Reading side-chain swaps in a minibinder against arsenate reductase

We begin with a helical minibinder of 92 residues, modelled with its first two helices lying across loops and short helical stretches of its target, arsenate reductase from Bowdeniella. The structures are computed, and every verdict on binding is a prediction drawn from a modelled interface rather than a measurement.

Target sequence: MSETTIYHNAACSKSRAAMAELAGREVRVINYLATPPSRDELLELLSMLVDEPSALVRRGDSFIAAGLTRADVESAEQVATVLAEHPELMERPVIVARGRAIIGRPTSRVREFLTEG

Starting binder: SEREEAEERLDRLADDVPDLLMAVQTNPGKAEILMKLAVRLEERLKARPSRRLIRRLKRAFRRKARRLFRPAIRVVRRLDRSFDRAIDRYVQ

Modelled complex:
């Protein structure tokens, strides 16, 4: 079994729910706010992401307050640049396994992802 | 269901604050972004008060602000005052 990685934020209910789904597995937990991923790490993550690159960026009030617009987060290159500077805008949780990555929203998506195979 | 979906959107908005407060701890230059976020959330609360959102934001700002720079403290003070006014106006 290959190692599963989760980009985790304990303050986020969906991120905690994903952690509960991972109980009993060997999991590498990345606290991406404490240890922000580099641009290169983000590009690698984006290459595995099932969702469109723009889905990895939370576009709420913090996004607008940072002076960003949708045009800033269309490509994987742009998203990696933005999230390297603004890790607080990263959507979470993100679960990586078997060379693929998903955004764990809704939580049933995590269960389905983990039971593939 | 529509109400539950609206509450989930408010929960996601409230998450913006603790995430940005954490980022300010590692990058103090982000305090300007935090100030802009506080202004936006104040305007949102004036337009559509939410008891749950107010409570989440007050908790996040009070707890995190004790550990942050002076700019973050100023943001908490302004937002806290705005919360009280918004509550007073819409508790009817």
């Amino acid at each position: 079994m290959s190692e599963t990685t989760i980009y985790h934020n304990a303050a986020c209910s969906k991120s905690r729910a994903a952690m509960a789904e991972l109980a009993g597995r060997e999991v590498r937990v990345i606290n991406y706010l404490a240890t922000p991923p580099s641009r290169d790490e983000l590009l690698e993550l984006l290459s595995m992401l099932v969702d469109e690159p723009s889905a990895l960026v939370r576009r709420g009030d913090s996004f607008i307050a940072a002076g960003l617009t949708r045009a800033d987060v269309e490509s994987a290159e742009q998203v990696a640049t933005v999230l390297a500077e603004h890790p607080e805008l990263m959507e979470r949780p993100v679960i990586v396994a078997r060379g693929r990555a998903i955004i764990g929203r809704p939580t049933s998506r995590v269960r389905e992802f983990l039971t593939e195979g | 269901s529509e109400r539950e979906e609206a509450e989930e959107r408010l929960d996601r908005l409230a998450d913006d604050v603790p995430d940005l407060l954490m980022a300010v701890q590692t990058n103090p230059g982000k305090a300007e972004i935090l100030m802009k976020l506080a202004v936006r959330l104040e305007e949102r609360l004036k337009a559509r008060p939410s008891r749950r959102l107010i409570r989440r934001l007050k908790r996040a700002f009070r707890r995190k602000a004790r550990r942050l720079f002076r700019p973050a403290i100023r943001v908490v003070r302004r937002l806290d005052r705005s919360f009280d006014r918004a509550i007073d106006r819409y508790v009817q």

On binder helix 1, Asp15, Asp16 and Asp19 face the target's basic Arg58 and Arg92. On helix 2, Lys30 pairs with target Glu88, while Leu37, Arg40 and Arg44 gather around target Asp61. Every swap is in the binder, and each candidate is built from and compared with the best design so far, called the template.

What happens when D19I on helix 1 joins L37A on helix 2?

Result: The pair is predicted to destabilize the complex greatly, and no reliable pose emerges. In the template, binder Asp19 forms salt bridges with target Arg58 and Arg92 and a hydrogen bond with target Asn9, none of which an isoleucine side chain can supply. Alanine also shortens the side chain resting on target Asp61, so either swap could be responsible.

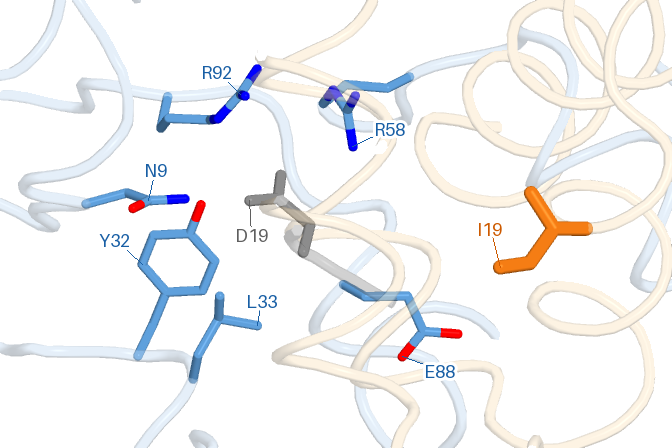
D19I on the template's pose near target Asn9, Arg58 and Arg92, with the old side chain gray, the new one orange and target residues blue. The close-ups each come from a single predicted structure, whose polar contacts are dashed; the text follows the consensus of the predictions, so the two can differ.

How does a candidate with D15E, I33V and K64Y fare?

Result: It is predicted to stabilize the complex and becomes the template. The longer acid at binder position 15 pairs with target Arg105 instead of Arg92. Binder Val33 keeps contact with target Ala65 and Ala66, and Tyr64 on helix 3 now grazes target Ala11. No single swap can take the credit.

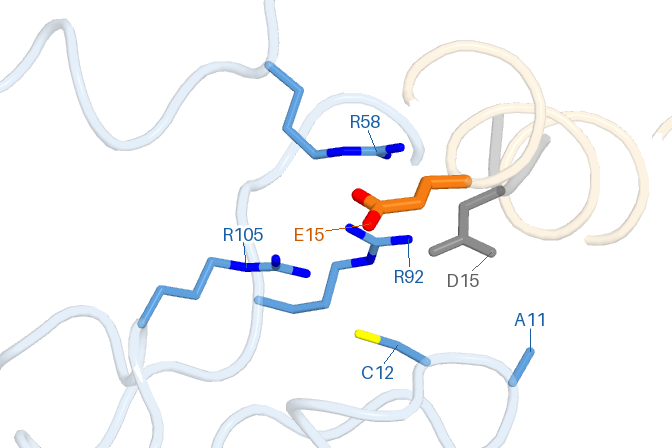
D15E beside target Arg58, Arg92 and Arg105.

What would you expect from E15D with L37E?

Result: A large destabilization is predicted, with no dependable placement of the binder. E15D shortens the partner of target Arg105 but only restores the starting residue. Suspicion therefore falls on L37E, which puts a negative charge where leucine meets target Asp61.

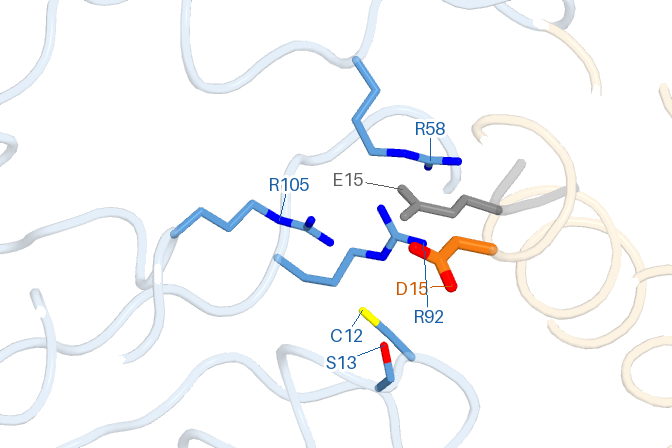
E15D with target Cys12, Arg58, Arg92 and Arg105.

Where do R12L, L20I and R40F take us?

Result: They are predicted to destabilize the complex severely, leaving its arrangement uncertain. Binder Arg12 sits near like charges but also pairs with target Glu91, as binder Arg40 does with target Asp61. Losing those salt bridges may be the cost, though isoleucine also reshapes the contact with target Glu88.

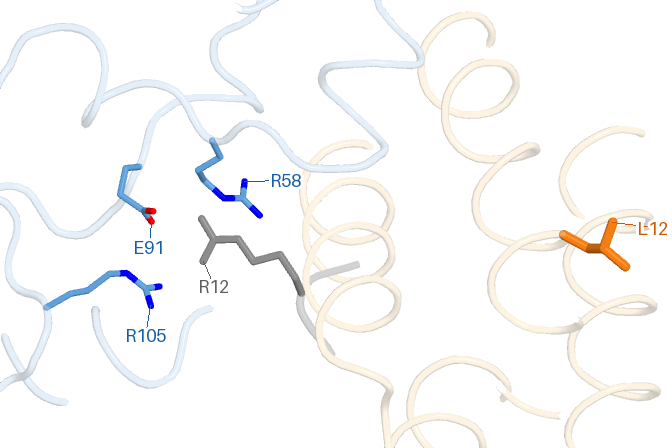
R12L on the template's pose, near target Arg58, Glu91 and Arg105.

What if helix 2 receives L37Q, R40L and R44M?

Result: The prediction is a far less stable complex without a trustworthy pose. All three original side chains meet target Asp61. Neutral replacements for the arginines would leave that acid without their countercharge, a plausible penalty.

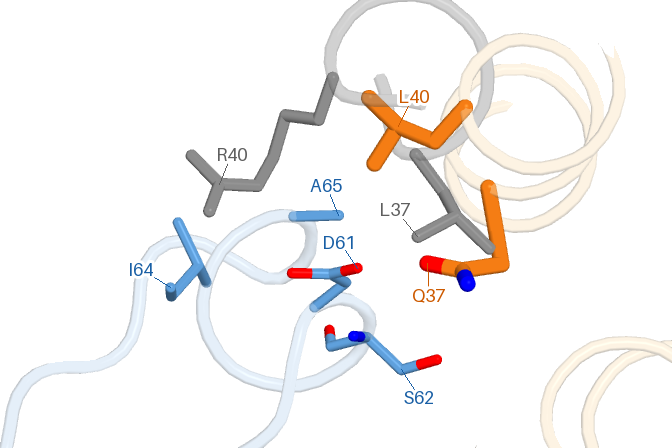
L37Q and R40L near target Asp61, Ser62 and Ile64.

How do D16H, V33G and R40L play out?

Result: This set is predicted to destabilize the complex sharply, and the binder finds no convincing position. The swaps remove charged partners of target Arg58 and Asp61. Glycine also offers no side chain to target Ala65 and Ala66 and may loosen helix 2.

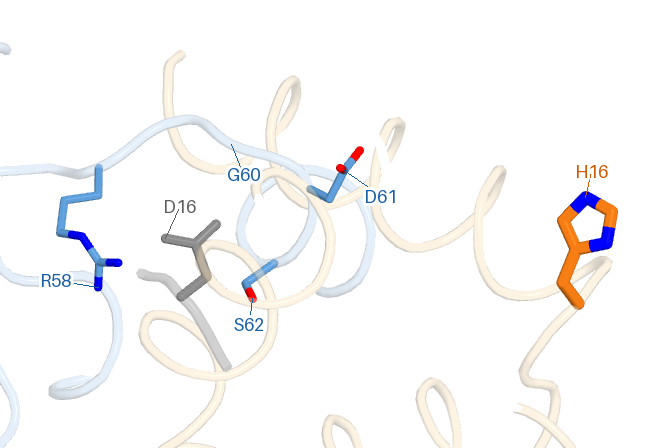
D16H on the template's pose, beside target Arg58, Asp61 and Ser62.

What is your guess for E15F, D19T and L37A?

Result: Strong destabilization is predicted, with the docking unresolved. The acids that pair with target Arg58, Arg92 and Arg105 give way to neutral residues, and threonine's hydroxyl is probably a poor substitute for a charge. Trimming binder Leu37 may add to the loss.

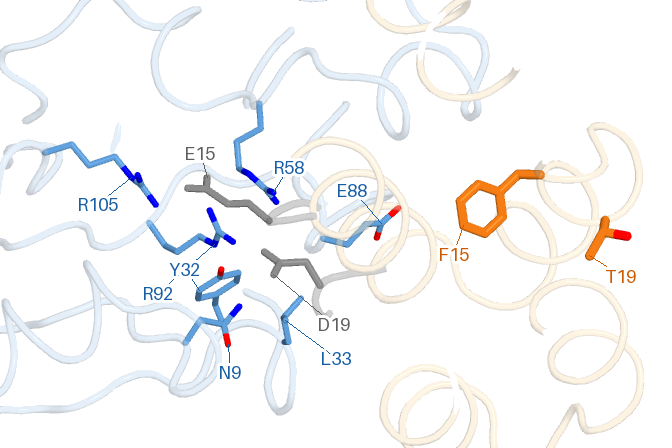
D19T and E15F on the template's pose, near target Asn9, Arg58, Arg92 and Arg105.

And what of E15D, V33I and L37A?

Result: The complex is predicted to be heavily destabilized, again without a reliable pose. This candidate is simply the starting design plus K64Y and L37A. Since the template accommodates Tyr64, the likely cause is the loss of leucine's bulk against target Asp61.

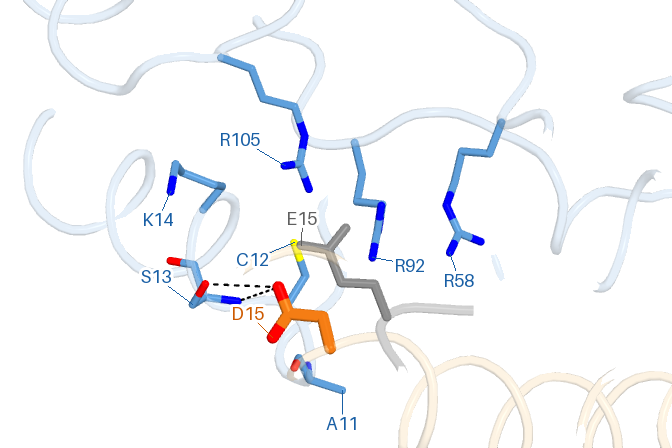
E15D among target Lys14, Arg58, Arg92 and Arg105.

What comes of pairing P18I with R44H?

Result: These swaps are predicted to stabilize the complex, and both enter the template. Binder Ile18 only brushes target Ala11, as proline does, and His44 gives up the salt bridge to target Asp61. Elsewhere, binder Glu15 switches from target Arg105 to Arg58, binder Leu37 reaches target Ser62, and binder Val33 leaves target Ala65 and Ala66. These contacts do not clearly explain the gain. Proline interrupts helical hydrogen bonding, so replacing it may steady helix 1.

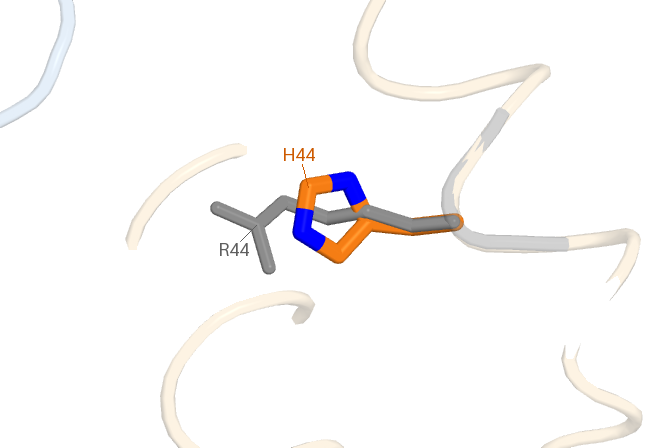
R44H with the old binder laid onto the new pose and no target residue close enough to draw.

How does the template respond to E15L, D19E and T26R?

Result: A major destabilization is predicted, and no clear pose survives. Leucine cannot keep the salt bridge to target Arg58, and arginine is much larger than the threonine beside target Ala34. D19E preserves charge, but its extra length may misalign it with target Asn9, Arg58 and Arg92.

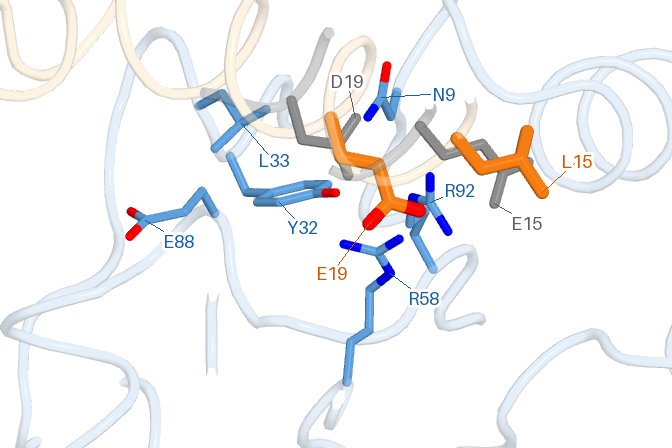
D19E and E15L on the template's pose, beside target Asn9, Arg58 and Arg92.

What about E15D with N27R, in the loop after helix 1?

Result: The combination is predicted to destabilize the complex. Unlike asparagine, which has no lasting contact, binder Arg27 hydrogen-bonds to the backbone of target Ala84 and lies against target Pro87. However, the shorter binder Asp15 loses the salt bridge to target Arg58, which may outweigh those additions here.

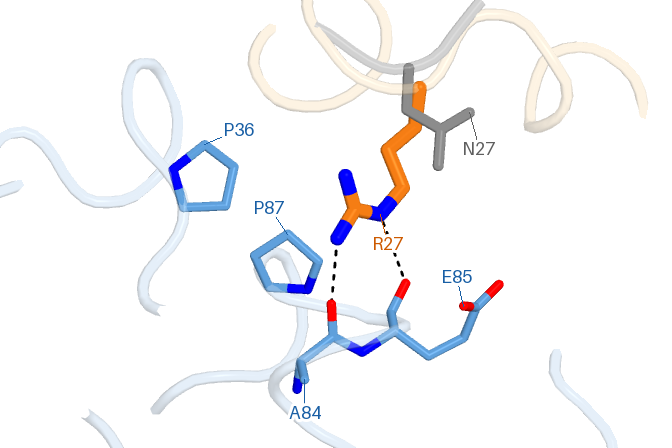
N27R near target Pro36, Ala84 and Pro87.

Which way do L13K, D16E and Y64M move things?

Result: They move the prediction toward a less stable complex. Binder Lys13 turns a packing contact with target Asp61 into a salt bridge, but neither acid at binder positions 15 and 16 now pairs with target Arg58. Methionine also meets target Ala11 more lightly than tyrosine. The losses seem to outweigh the gains.

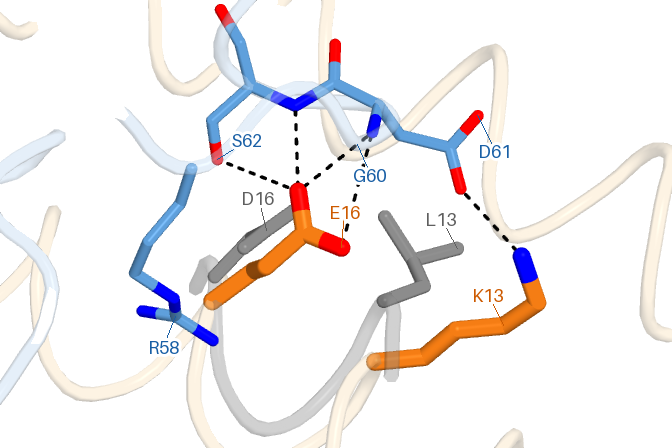
D16E and L13K with target Arg58, Gly60, Asp61 and Ser62.

What follows if helix 1 takes E15K, L20D and A23V?

Result: The swaps are predicted to destabilize the complex greatly, with no credible docking. Repulsion is a reasonable explanation, since lysine replaces a partner of target Arg58 and aspartate replaces a leucine against target Glu88. Valine may crowd that same glutamate.

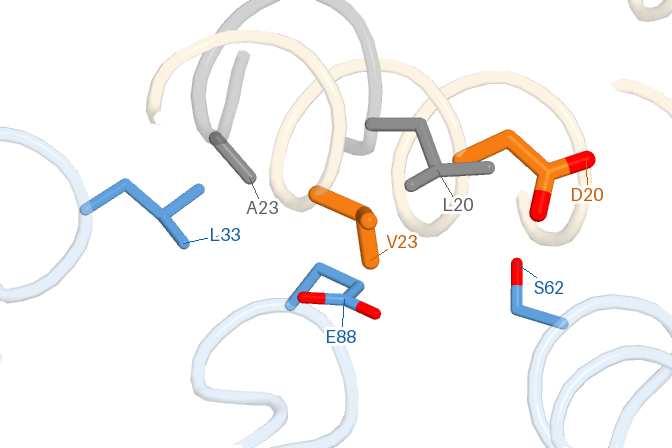
A23V and L20D on the template's pose, near target Leu33, Ser62 and Glu88.

How would you judge M22T, T26Y and K30R?

Result: A much less stable complex is predicted, although the binder still docks. On helix 1, Thr22 loses methionine's contact with target Asn9, while Tyr26 covers target Leu33 as well as Ala34. Binder Arg30 keeps the salt bridge to target Glu88 but lacks lysine's hydrogen bond to the backbone of target Glu85. Fit may matter here as well as charge.

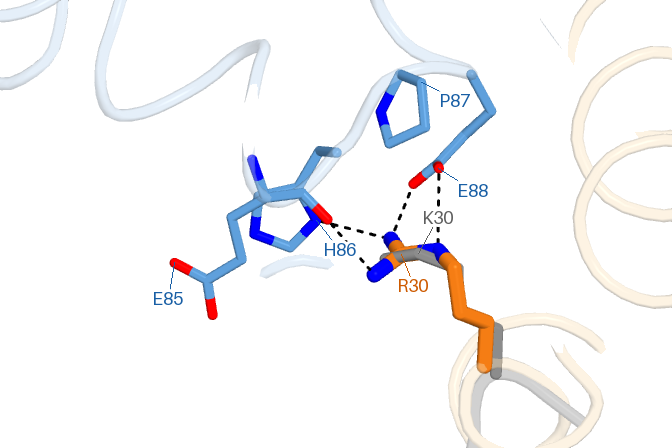
K30R beside target Glu85, His86 and Glu88.

What do L20F, Y64T and A72G bring?

Result: They are predicted to destabilize the complex strongly. Binder Phe20 still leans on target Glu88, but Thr64 no longer holds contact with target Ala11. Binder Glu15 loses target Arg58, and binder Leu37 loses target Ser62, although other contacts form nearby. Gly72 has no steady target partner and may weaken binder helix 4.

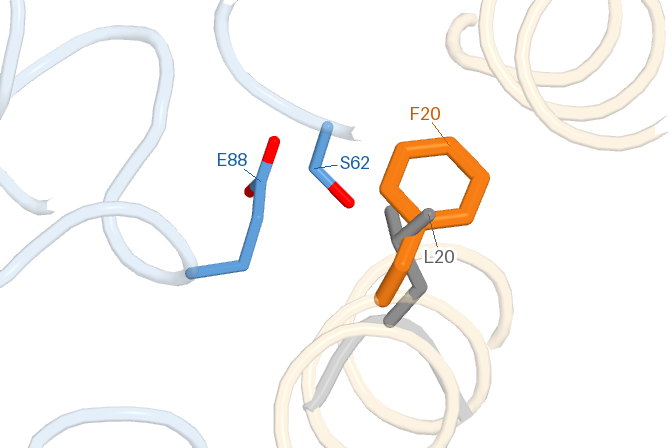
L20F with target Ser62 and Glu88.

Where does a candidate with L13K, D19Q and A23R land?

Result: Severe destabilization is predicted, and its placement is unreliable. Glutamine can hydrogen-bond but lacks the charge that binder Asp19 offers target Arg58 and Arg92. Arginine may also be too large for alanine's place beside target Glu88.

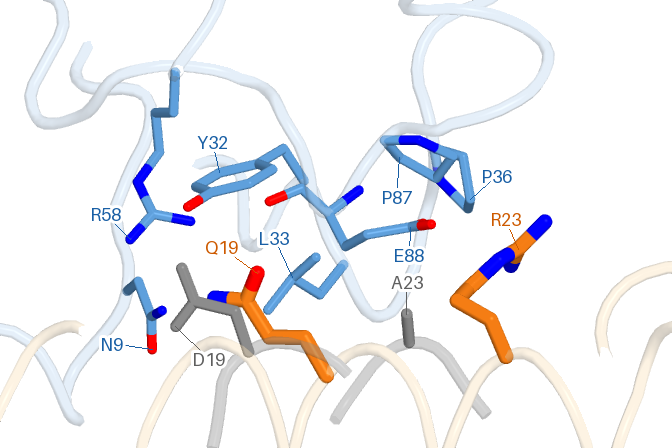
D19Q and A23R near target Asn9, Arg58, Glu88 and Arg92.

What happens with E15D, N27R and H44R together?

Result: The trio is predicted to stabilize the complex and is carried into the template. Binder Arg27 gains a hydrogen bond to the backbone of target Ala84 and rests against target Pro36 and Pro87, while binder Asp15 only skims target Arg58 and Arg92. H44R alone separates this candidate from the earlier E15D and N27R pair, so it makes the difference in this setting. Yet binder Arg44 has no persistent target contact, and the reason is unclear. Arginine's preference for helices or longer-range attraction to target Asp61 might contribute.

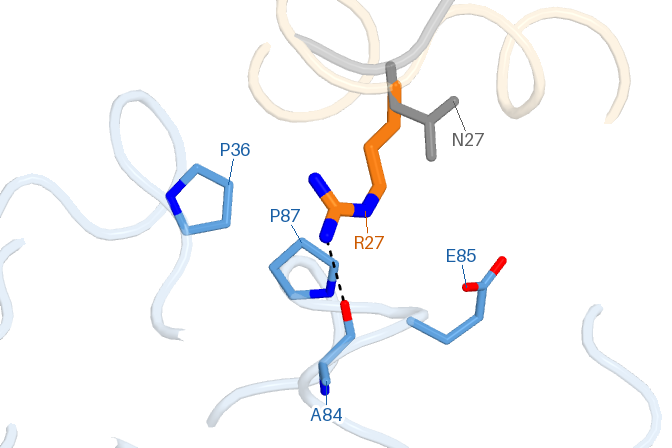
N27R beside target Pro36, Ala84, Glu85 and Pro87.

What do you make of I18K, L37M and R56K?

Result: They are predicted to destabilize the complex greatly, and the binder's position becomes uncertain. Binder Ile18 and Arg56, the latter on helix 3, only graze target Ala11, whereas binder Leu37 sits against target Asp61 and Ser62. Unbranched, flexible methionine may fill that place less well, though the lysines cannot be ruled out.

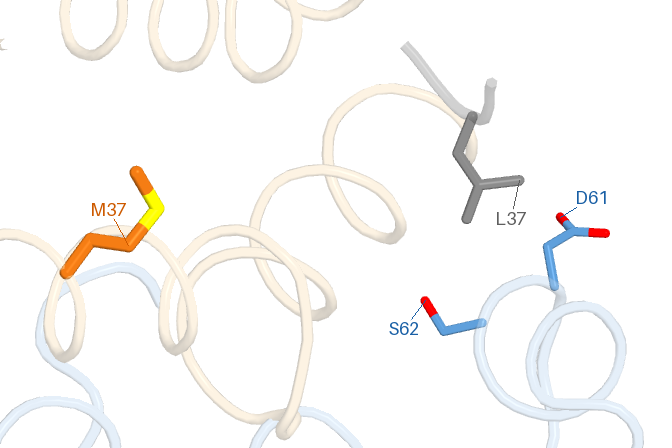
L37M on the template's pose, beside target Asp61 and Ser62.

How do L20Y, R27Q and K30Q compare?

Result: They are predicted to destabilize the complex drastically, leaving no settled pose. The glutamines remove positive side chains that engage the target from Ala84 to Glu88, and tyrosine adds bulk at the same patch. Any of these changes could contribute.

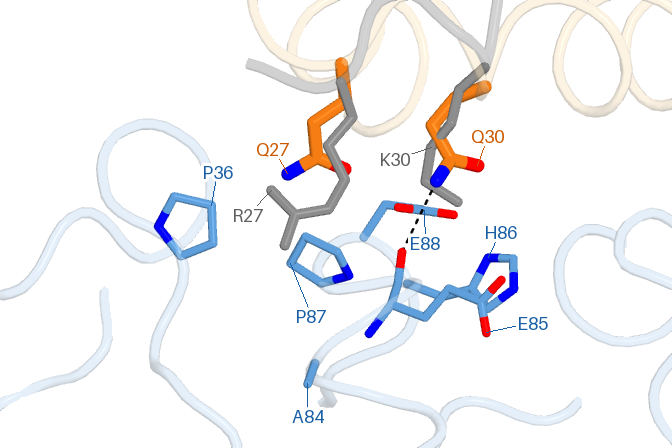
K30Q and R27Q near target Ala84, Glu85, His86, Pro87 and Glu88.

The best design overall is the template that took E15D, N27R and H44R. With positions 15 and 44 back at their original residues, it differs from the start by P18I, N27R, I33V and K64Y. Its interface is modelled with confidence, and its complex is predicted to be far more stable than the starting one.

Final binder: SEREEAEERLDRLADDVIDLLMAVQTRPGKAEVLMKLAVRLEERLKARPSRRLIRRLKRAFRRYARRLFRPAIRVVRRLDRSFDRAIDRYVQ

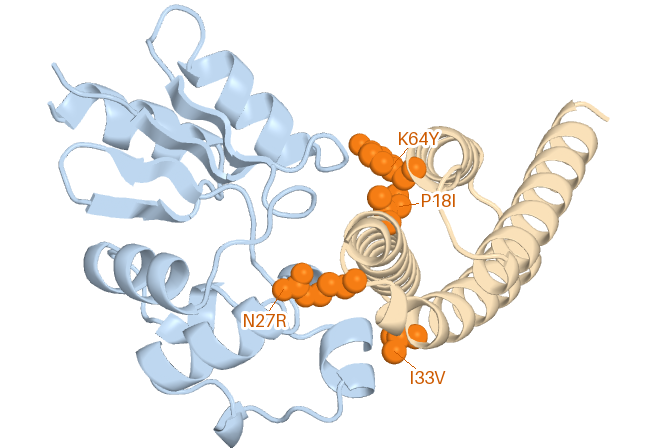
The whole final complex, with the target pale blue, the binder pale orange and side chains that differ from the start as orange spheres.

What, then, does this target want from a binder? The predictions favor short acids at binder positions 16 and 19, both pairing with target Arg58 and the latter also with target Arg92. They favor positive partners for the target's acids, with binder Lys30 at target Glu88 and binder Arg40 at target Asp61. Binder Leu13, Leu20, Met22, Thr26 and Leu37 supply the close fit around these charges. Binder Arg27 extends the interface to target Ala84 and Pro87, though it is favored here only alongside binder Arg44.

The predictions argue against placing acids beside target Asp61 or Glu88 in place of leucine, and against neutralizing the central salt bridges. Every candidate that replaces binder Asp19, Leu20 or Leu37 is predicted to be far less stable, even when the substitute is chemically similar. Those swaps always come with others, but the pattern suggests preserving side-chain length and shape as well as charge.